Side-chain choices for a nanobody against Protein ApaG

A tryptophan, set among tyrosines, isoleucines and an arginine on the strands of Protein ApaG, marks the site this nanobody is modelled to cover. Every structure and every effect on binding here is a computed prediction, not a measurement.

Target sequence: MDTVMSYEATTHAIVVEVTPFFLDDESDPEDHRYVWAYQVRIENQRGGTVQLLRRSWRITDALGRTHEIDGDGVVGEQPMIAPGDCFEYTSGAPLATPSGLMQGSYTMADHDGRPFEVTIPAFSLDSPYEARLVN

Starting binder: QVQLVESGGGLVQAGGSLRLSCAASGFIPGLFIIAWFRRAPGKEREFVAAIVASGSRTFYTDSVKGRFTISRDHAKNTVSLQMNSLRPEDTAVYYCATPARIDSYLYWGQGTRVTVSA

Computed backbone of the complex, before any changes:
Amino acid sequence: MDTVMSYEATTHAIVVEVTPFFLDDESDPEDHRYVWAYQVRIENQRGGTVQLLRRSWRITDALGRTHEIDGDGVVGEQPMIAPGDCFEYTSGAPLATPSGLMQGSYTMADHDGRPFEVTIPAFSLDSPYEARLVN
Amino acid sequence: QVQLVESGGGLVQAGGSLRLSCAASGFIPGLFIIAWFRRAPGKEREFVAAIVASGSRTFYTDSVKGRFTISRDHAKNTVSLQMNSLRPEDTAVYYCATPARIDSYLYWGQGTRVTVSA
């Protein structure tokens, strides 16, 4: 609906779009568990095929605590993305607070195998429960 | 540990339907998403659909929207993929999977083959 926010960044003609969704039914505020899904779309606007090699995430909760995640690929793959093509996936993020922030980068290889960094847009993790921490 | 078993694959003519099932067993700490991926001959494995554990939200890749429906049966602890209006390009081995870390799907089934003839 109109309340869904998408975030976008373009780096080296690679467009990354992220759309987060708060999962009220998967969350349990009484146990300090708040869960989001996020849908990622990666579009290659370059003239050559690129390969996603690694991801790096920084997740910050409402108390300012940070958590970093690094690893090979995404969703068990190191996808090759041809010119004009997209790669999409959905994953999830649990937090102990009703709000937070995610940001990160992908390491990709161009058609010659040379690595380059692609920005994942910083996006907020929002929930209907975040007002309770203010009170 | 986690075991995922797919079933329901087979041969079907274009325009037909199949229903795939994914049975999950074992302990999955923090399980909140189950997804289907597929791999066509000579191609990379691609995301198809996902459902959150409660069944309250689903996600689909654009090429299957309106044709495929992912659903969950809590009583049987299974996730299903109803595939309607099948096309030859849907021919692939279909895998169900669940994440263990952010952006990381570590638990995969063995796959079930779907062949769609023209």

Numbering runs sequentially along each chain rather than by an antibody scheme. Every replacement is in the binder, and each mutant is compared with the working design, the best so far.

1. A53 in CDR2 grazes target E26, and S104 in CDR3 grazes target R55. Should we expect A53Y with S104R to boost binding? Result: No, expect a decline. The mutant has no reliable modelled placement. The larger side chains may crowd the interface, but neither can be blamed alone.

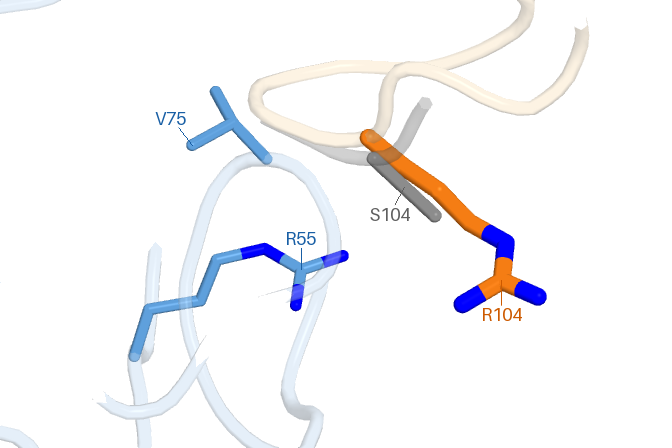
S104R near target R55 and V75, with the old side chain gray, the new one orange and target residues blue. Dashes in these pictures mark polar contacts in a single prediction; some don't hold up in repeat predictions, and the text doesn't count them.

2. In CDR1, F32 rests on target V35 and G92, and I33 on target S91. Suppose F32I and I33L are introduced: what happens to binding? Result: It is predicted to improve, and both replacements enter the working design. Those contacts persist, and I32 also reaches target P94. The reshaped hydrophobic pair probably fits better, though the credit cannot be divided.

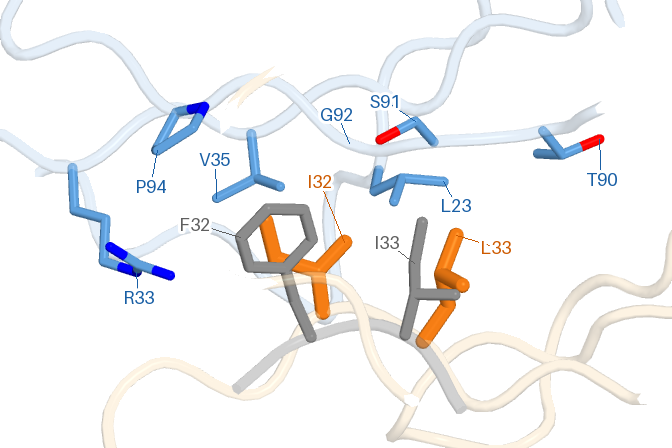
F32I and I33L with target V35, S91, G92 and P94.

3. S56 in CDR2 hydrogen-bonds to target D25, while D103 in CDR3 bonds to target Y38, W57 and Y89. S56H with D103W: gain, loss or wash? Result: A large predicted loss. No dependable binding arrangement emerges. Trading aspartate's polar network for a bulky ring is a plausible cause, but S56H may contribute.

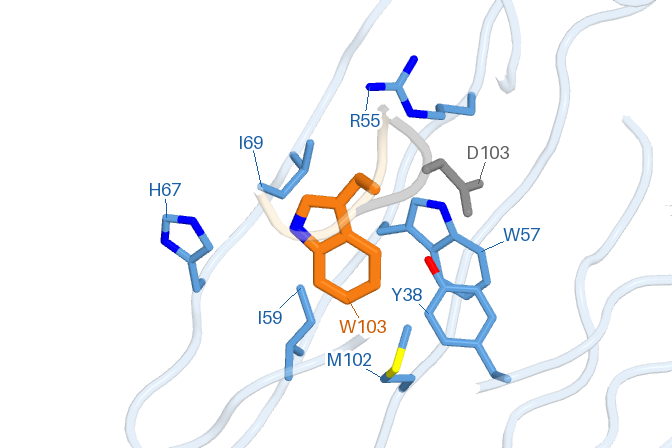
D103W with target Y38, R55, W57 and I59.

4. V52 in CDR2 lies against target L23 and E26. Would switching to V52T improve the working design? Result: Yes, an improvement is predicted, and V52T is kept. T52 has the same neighbours, while binder R57 gains contact with target L23 and binder I102 leaves target Y38. Threonine preserves valine's branched shape and adds a hydroxyl, which may suit this partly acidic patch.

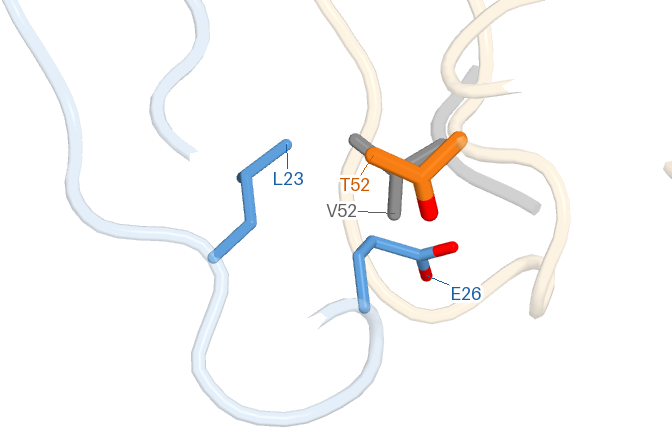
V52T beside target L23 and E26.

5. L33 in CDR1 sits against target T90 and S91. Should we expect L33P to strengthen binding? Result: No, expect a steep decline. The binder cannot be placed with confidence. Proline lacks a backbone NH and restricts the chain, so it may distort the end of CDR1.

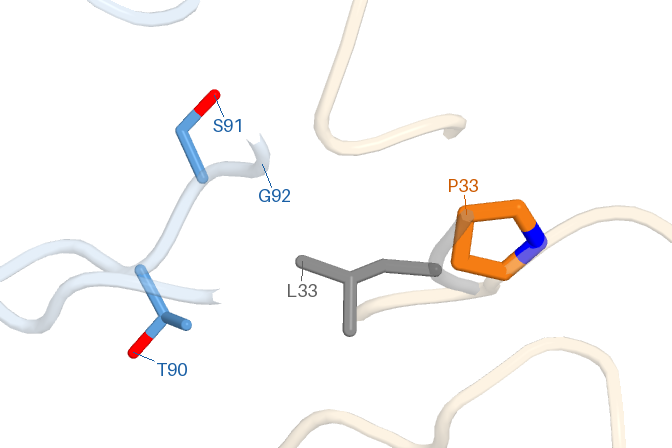
L33P laid onto the working design's pose, with target T90, S91 and G92.

6. S56 in CDR2 touches and hydrogen-bonds to target D25. Suppose S56R is introduced: what follows? Result: Little predicted change, so serine stays. Arginine forms a salt bridge with target D25, but the cost of ordering and desolvating a long side chain may cancel the benefit.

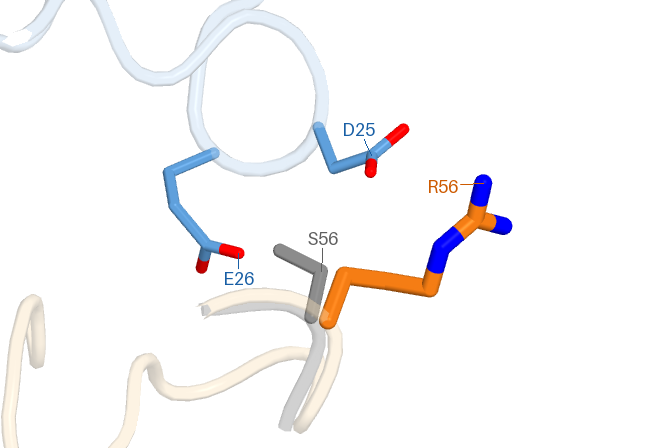
S56R beside target D25 and E26.

7. L33 in CDR1 contacts target T90 and S91, and F59 in CDR2 covers target F21, A37, Q39 and T90. L33F with F59N: gain, loss or wash? Result: A heavy computed loss. F33 retains leucine's partners. N59 hydrogen-bonds to target Q39 and T90 but abandons F21 and A37, and binder D103 loses a backbone bond to target Y38. Lost hydrophobic cover is the likelier cause, although neither replacement is isolated.

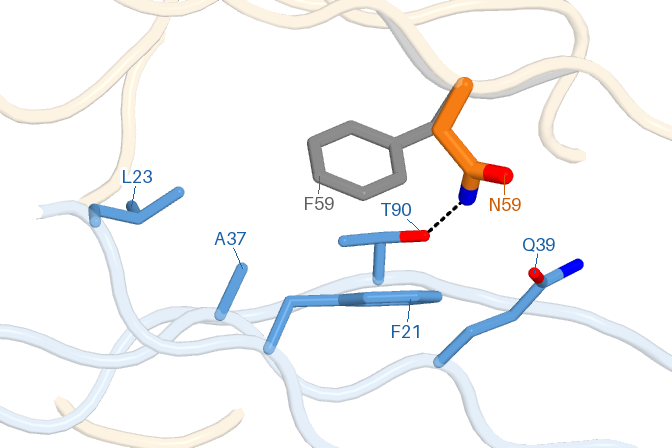
F59N with target F21, A37, Q39 and T90.

8. D103 in CDR3 hydrogen-bonds to target Y38, W57 and Y89 and lies against target R55. Would D103K improve the working design? Result: No, a major setback is predicted. The modelled docking is uncertain. Lysine's side chain cannot accept hydrogen bonds as aspartate's does, and target R55 probably repels it.

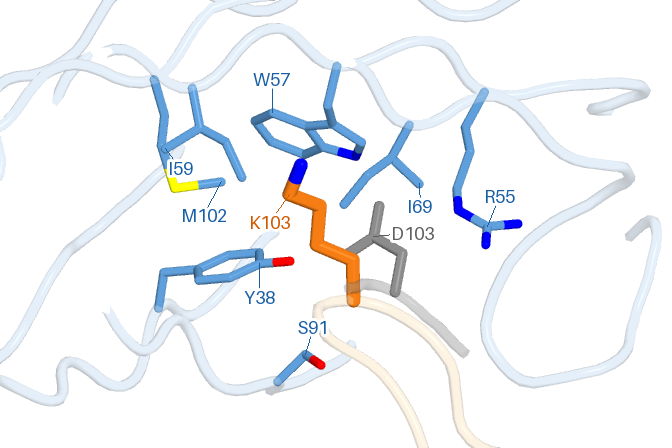
D103K with target Y38, R55, W57 and S91.

9. R57 in CDR2 touches target L23 and bonds to the backbone of target F22, while D103 holds its polar network around target W57. Should we expect R57Y with D103F to boost binding? Result: No, expect a sharp decline. Y57 stays on target L23 and bonds to the target D24 backbone. F103 meets target Y38, W57, I59, I69 and M102 without hydrogen bonds, and binder I102 loses target R55 and W57. Hydrophobic contact seems a poor substitute for the network, though R57Y may share the blame.

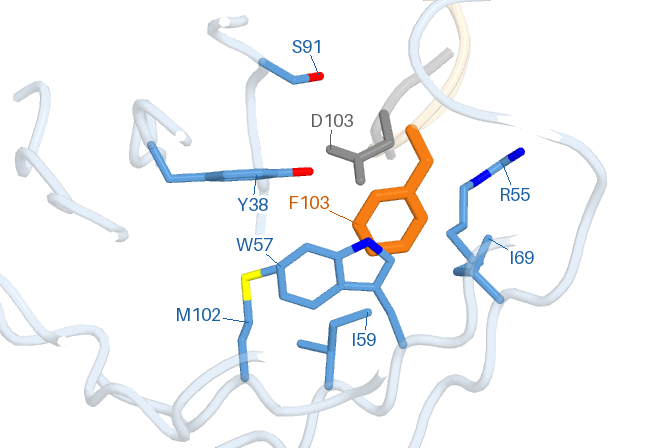
D103F with target Y38, W57, I59, I69 and M102.

10. Y105 in CDR3 leans on target V75 and bonds to the backbone of target T90. Suppose Y105S is introduced: how does binding respond? Result: It is predicted to weaken. Serine only brushes target V75 and G76, and binder R39 loses its salt bridge to target E77. New contacts from binder R101 to target P94 and binder I102 to target G92 apparently cannot make up for tyrosine's reach.

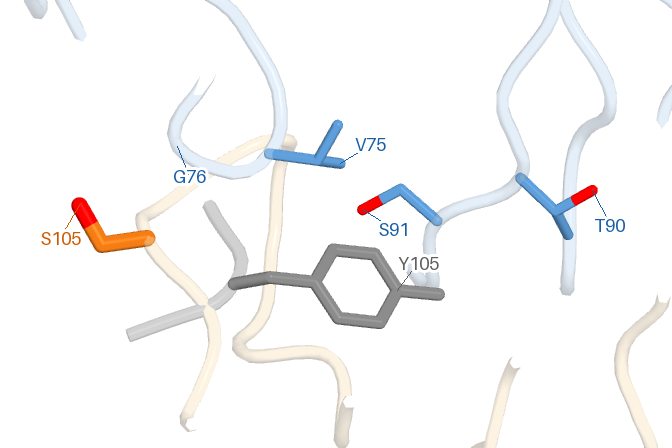
Y105S with target V75, G76, T90 and S91.

11. P99 in CDR3 makes only glancing contact with target S91. P99L: gain, loss or wash? Result: A large predicted gain, and P99L joins the working design. Leucine settles onto target S91 and G92. Binder D103 gains a salt bridge and backbone bond to target R55, binder I102 trades target R55 and W57 for P94, and binder I32 leaves target G92. Leucine may both fill a gap and free the loop to reseat.

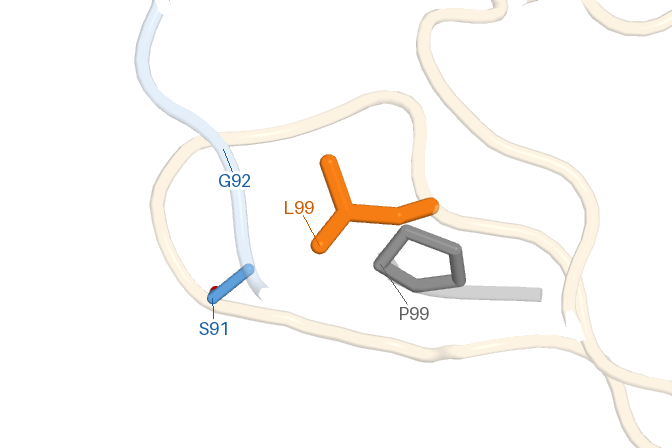
P99L beside target S91 and G92.

12. D103 now hydrogen-bonds to target Y38, W57 and S91 and pairs with the charge of target R55. Would D103Y improve the working design? Result: No, a severe setback is computed. Tyrosine lies instead against target I59, I69 and G92 to P94, bonding to the P94 backbone. Binder I102 loses target I59 and I69, and binder L99 loses target G92, suggesting that the ring displaces its neighbours as well as forfeiting the network.

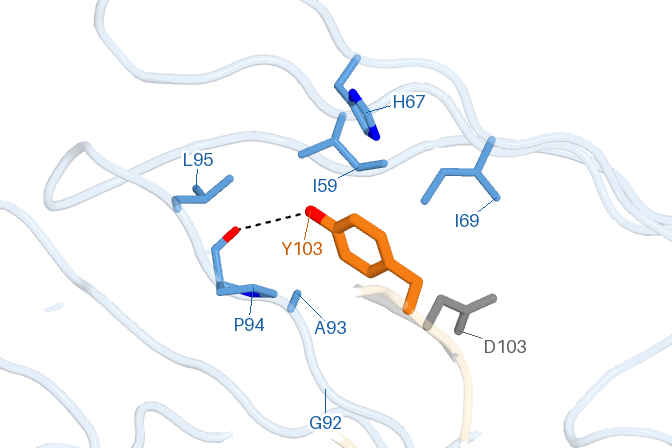
D103Y with target I59, I69, G92, A93 and P94.

13. S54 in CDR2 bonds to target E26 through both side chain and backbone. Should we expect S54Q to boost binding? Result: No, expect about the same, and serine stays. Glutamine keeps the backbone bond and rests against target D25 and E26, perhaps offsetting the lost side-chain bond.

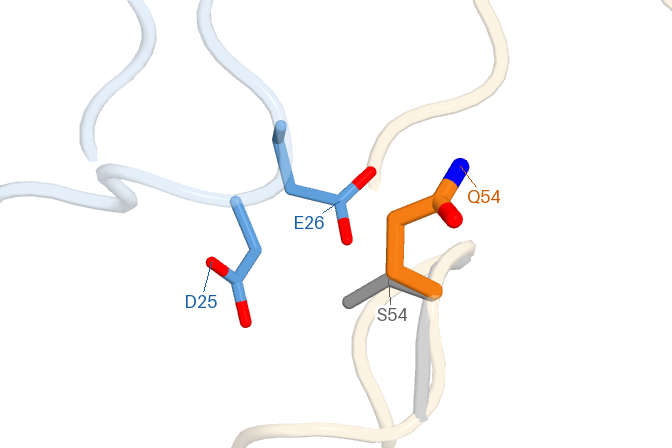
S54Q beside target D25 and E26.

14. D103 in CDR3 engages target Y38, R55, W57, S91 and G92. Suppose D103T is introduced: what happens? Result: Binding is predicted to weaken. Threonine touches target I69 and makes backbone bonds to target S91 and G92, but the salt bridge and side-chain bonds disappear. Its small size may explain why it costs less than tyrosine.

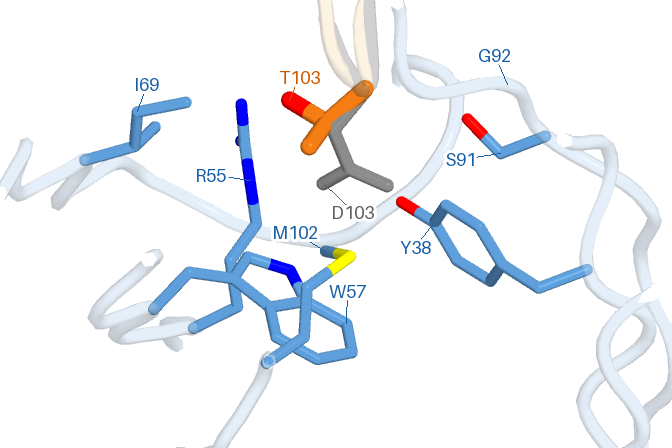
D103T with target R55, W57, I69, S91 and G92.

15. S104 in CDR3 skims target R55 and S91. S104D: gain, loss or wash? Result: A predicted wash, so it is not kept. Aspartate scarcely reaches target S91 and forms no salt bridge with target R55, so its charge probably goes unused.

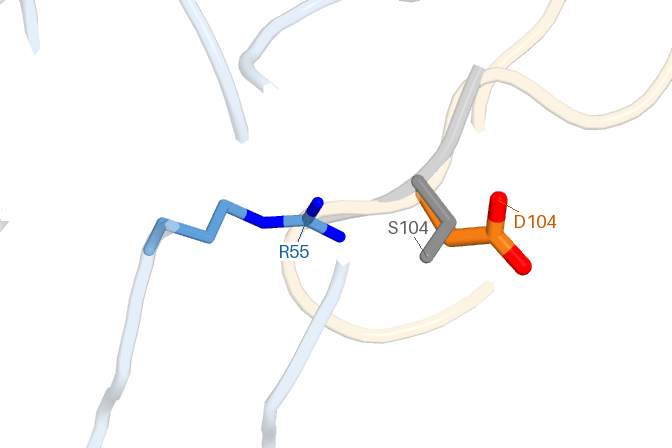
S104D near target R55.

16. A53 in CDR2 bonds through its backbone to target E26. Would A53S improve the working design? Result: No, it is computed to be a lateral change, and alanine stays. The backbone bond persists, and the added hydroxyl appears to find no partner on the target.

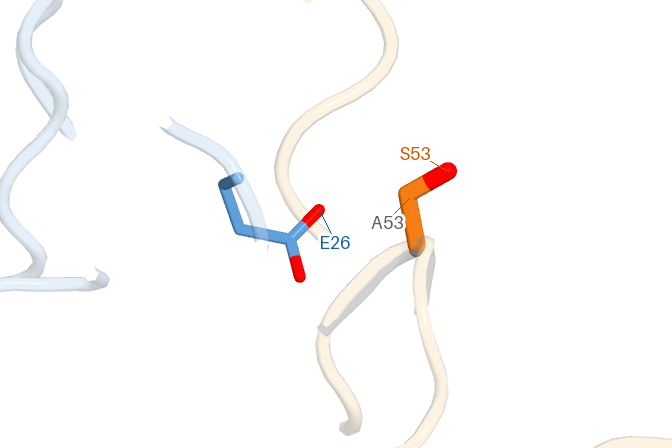
A53S beside target E26.

The best design overall carries F32I, I33L, V52T and P99L. It is predicted to bind far better than the start, with a confidently modelled interface.

Final binder: QVQLVESGGGLVQAGGSLRLSCAASGFIPGLILIAWFRRAPGKEREFVAAITASGSRTFYTDSVKGRFTISRDHAKNTVSLQMNSLRPEDTAVYYCATLARIDSYLYWGQGTRVTVSA

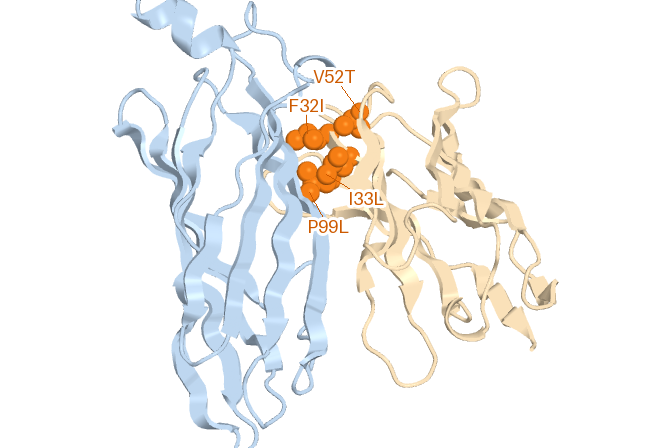
The final complex, with the target pale blue, the binder pale orange and side chains that differ from the start as orange spheres.

What does ApaG want from a binder? Above all, the predictions favor aspartate at binder position 103, where a short acidic side chain meets target Y38, R55, W57 and S91. Around it they favor leucine at 99 against target S91 and G92, and tyrosine at 105 over target V75. Binder I102 covers target I59 and I69, though it is never varied.

Outside CDR3, the predictions favor isoleucine and leucine together at binder positions 32 and 33, threonine at 52 beside target L23 and E26, and probably phenylalanine at 59 over target F21 and A37. Binder positions 53, 54, 56 and 104 each tolerate a polar or charged replacement without predicted benefit.

The predictions argue against an aromatic, basic or even small neutral residue at binder position 103, proline at 33 and a short side chain at 105. Less certainly, because the replacements come in pairs, they also disfavor a small polar residue at 59 and added bulk at both 53 and 104.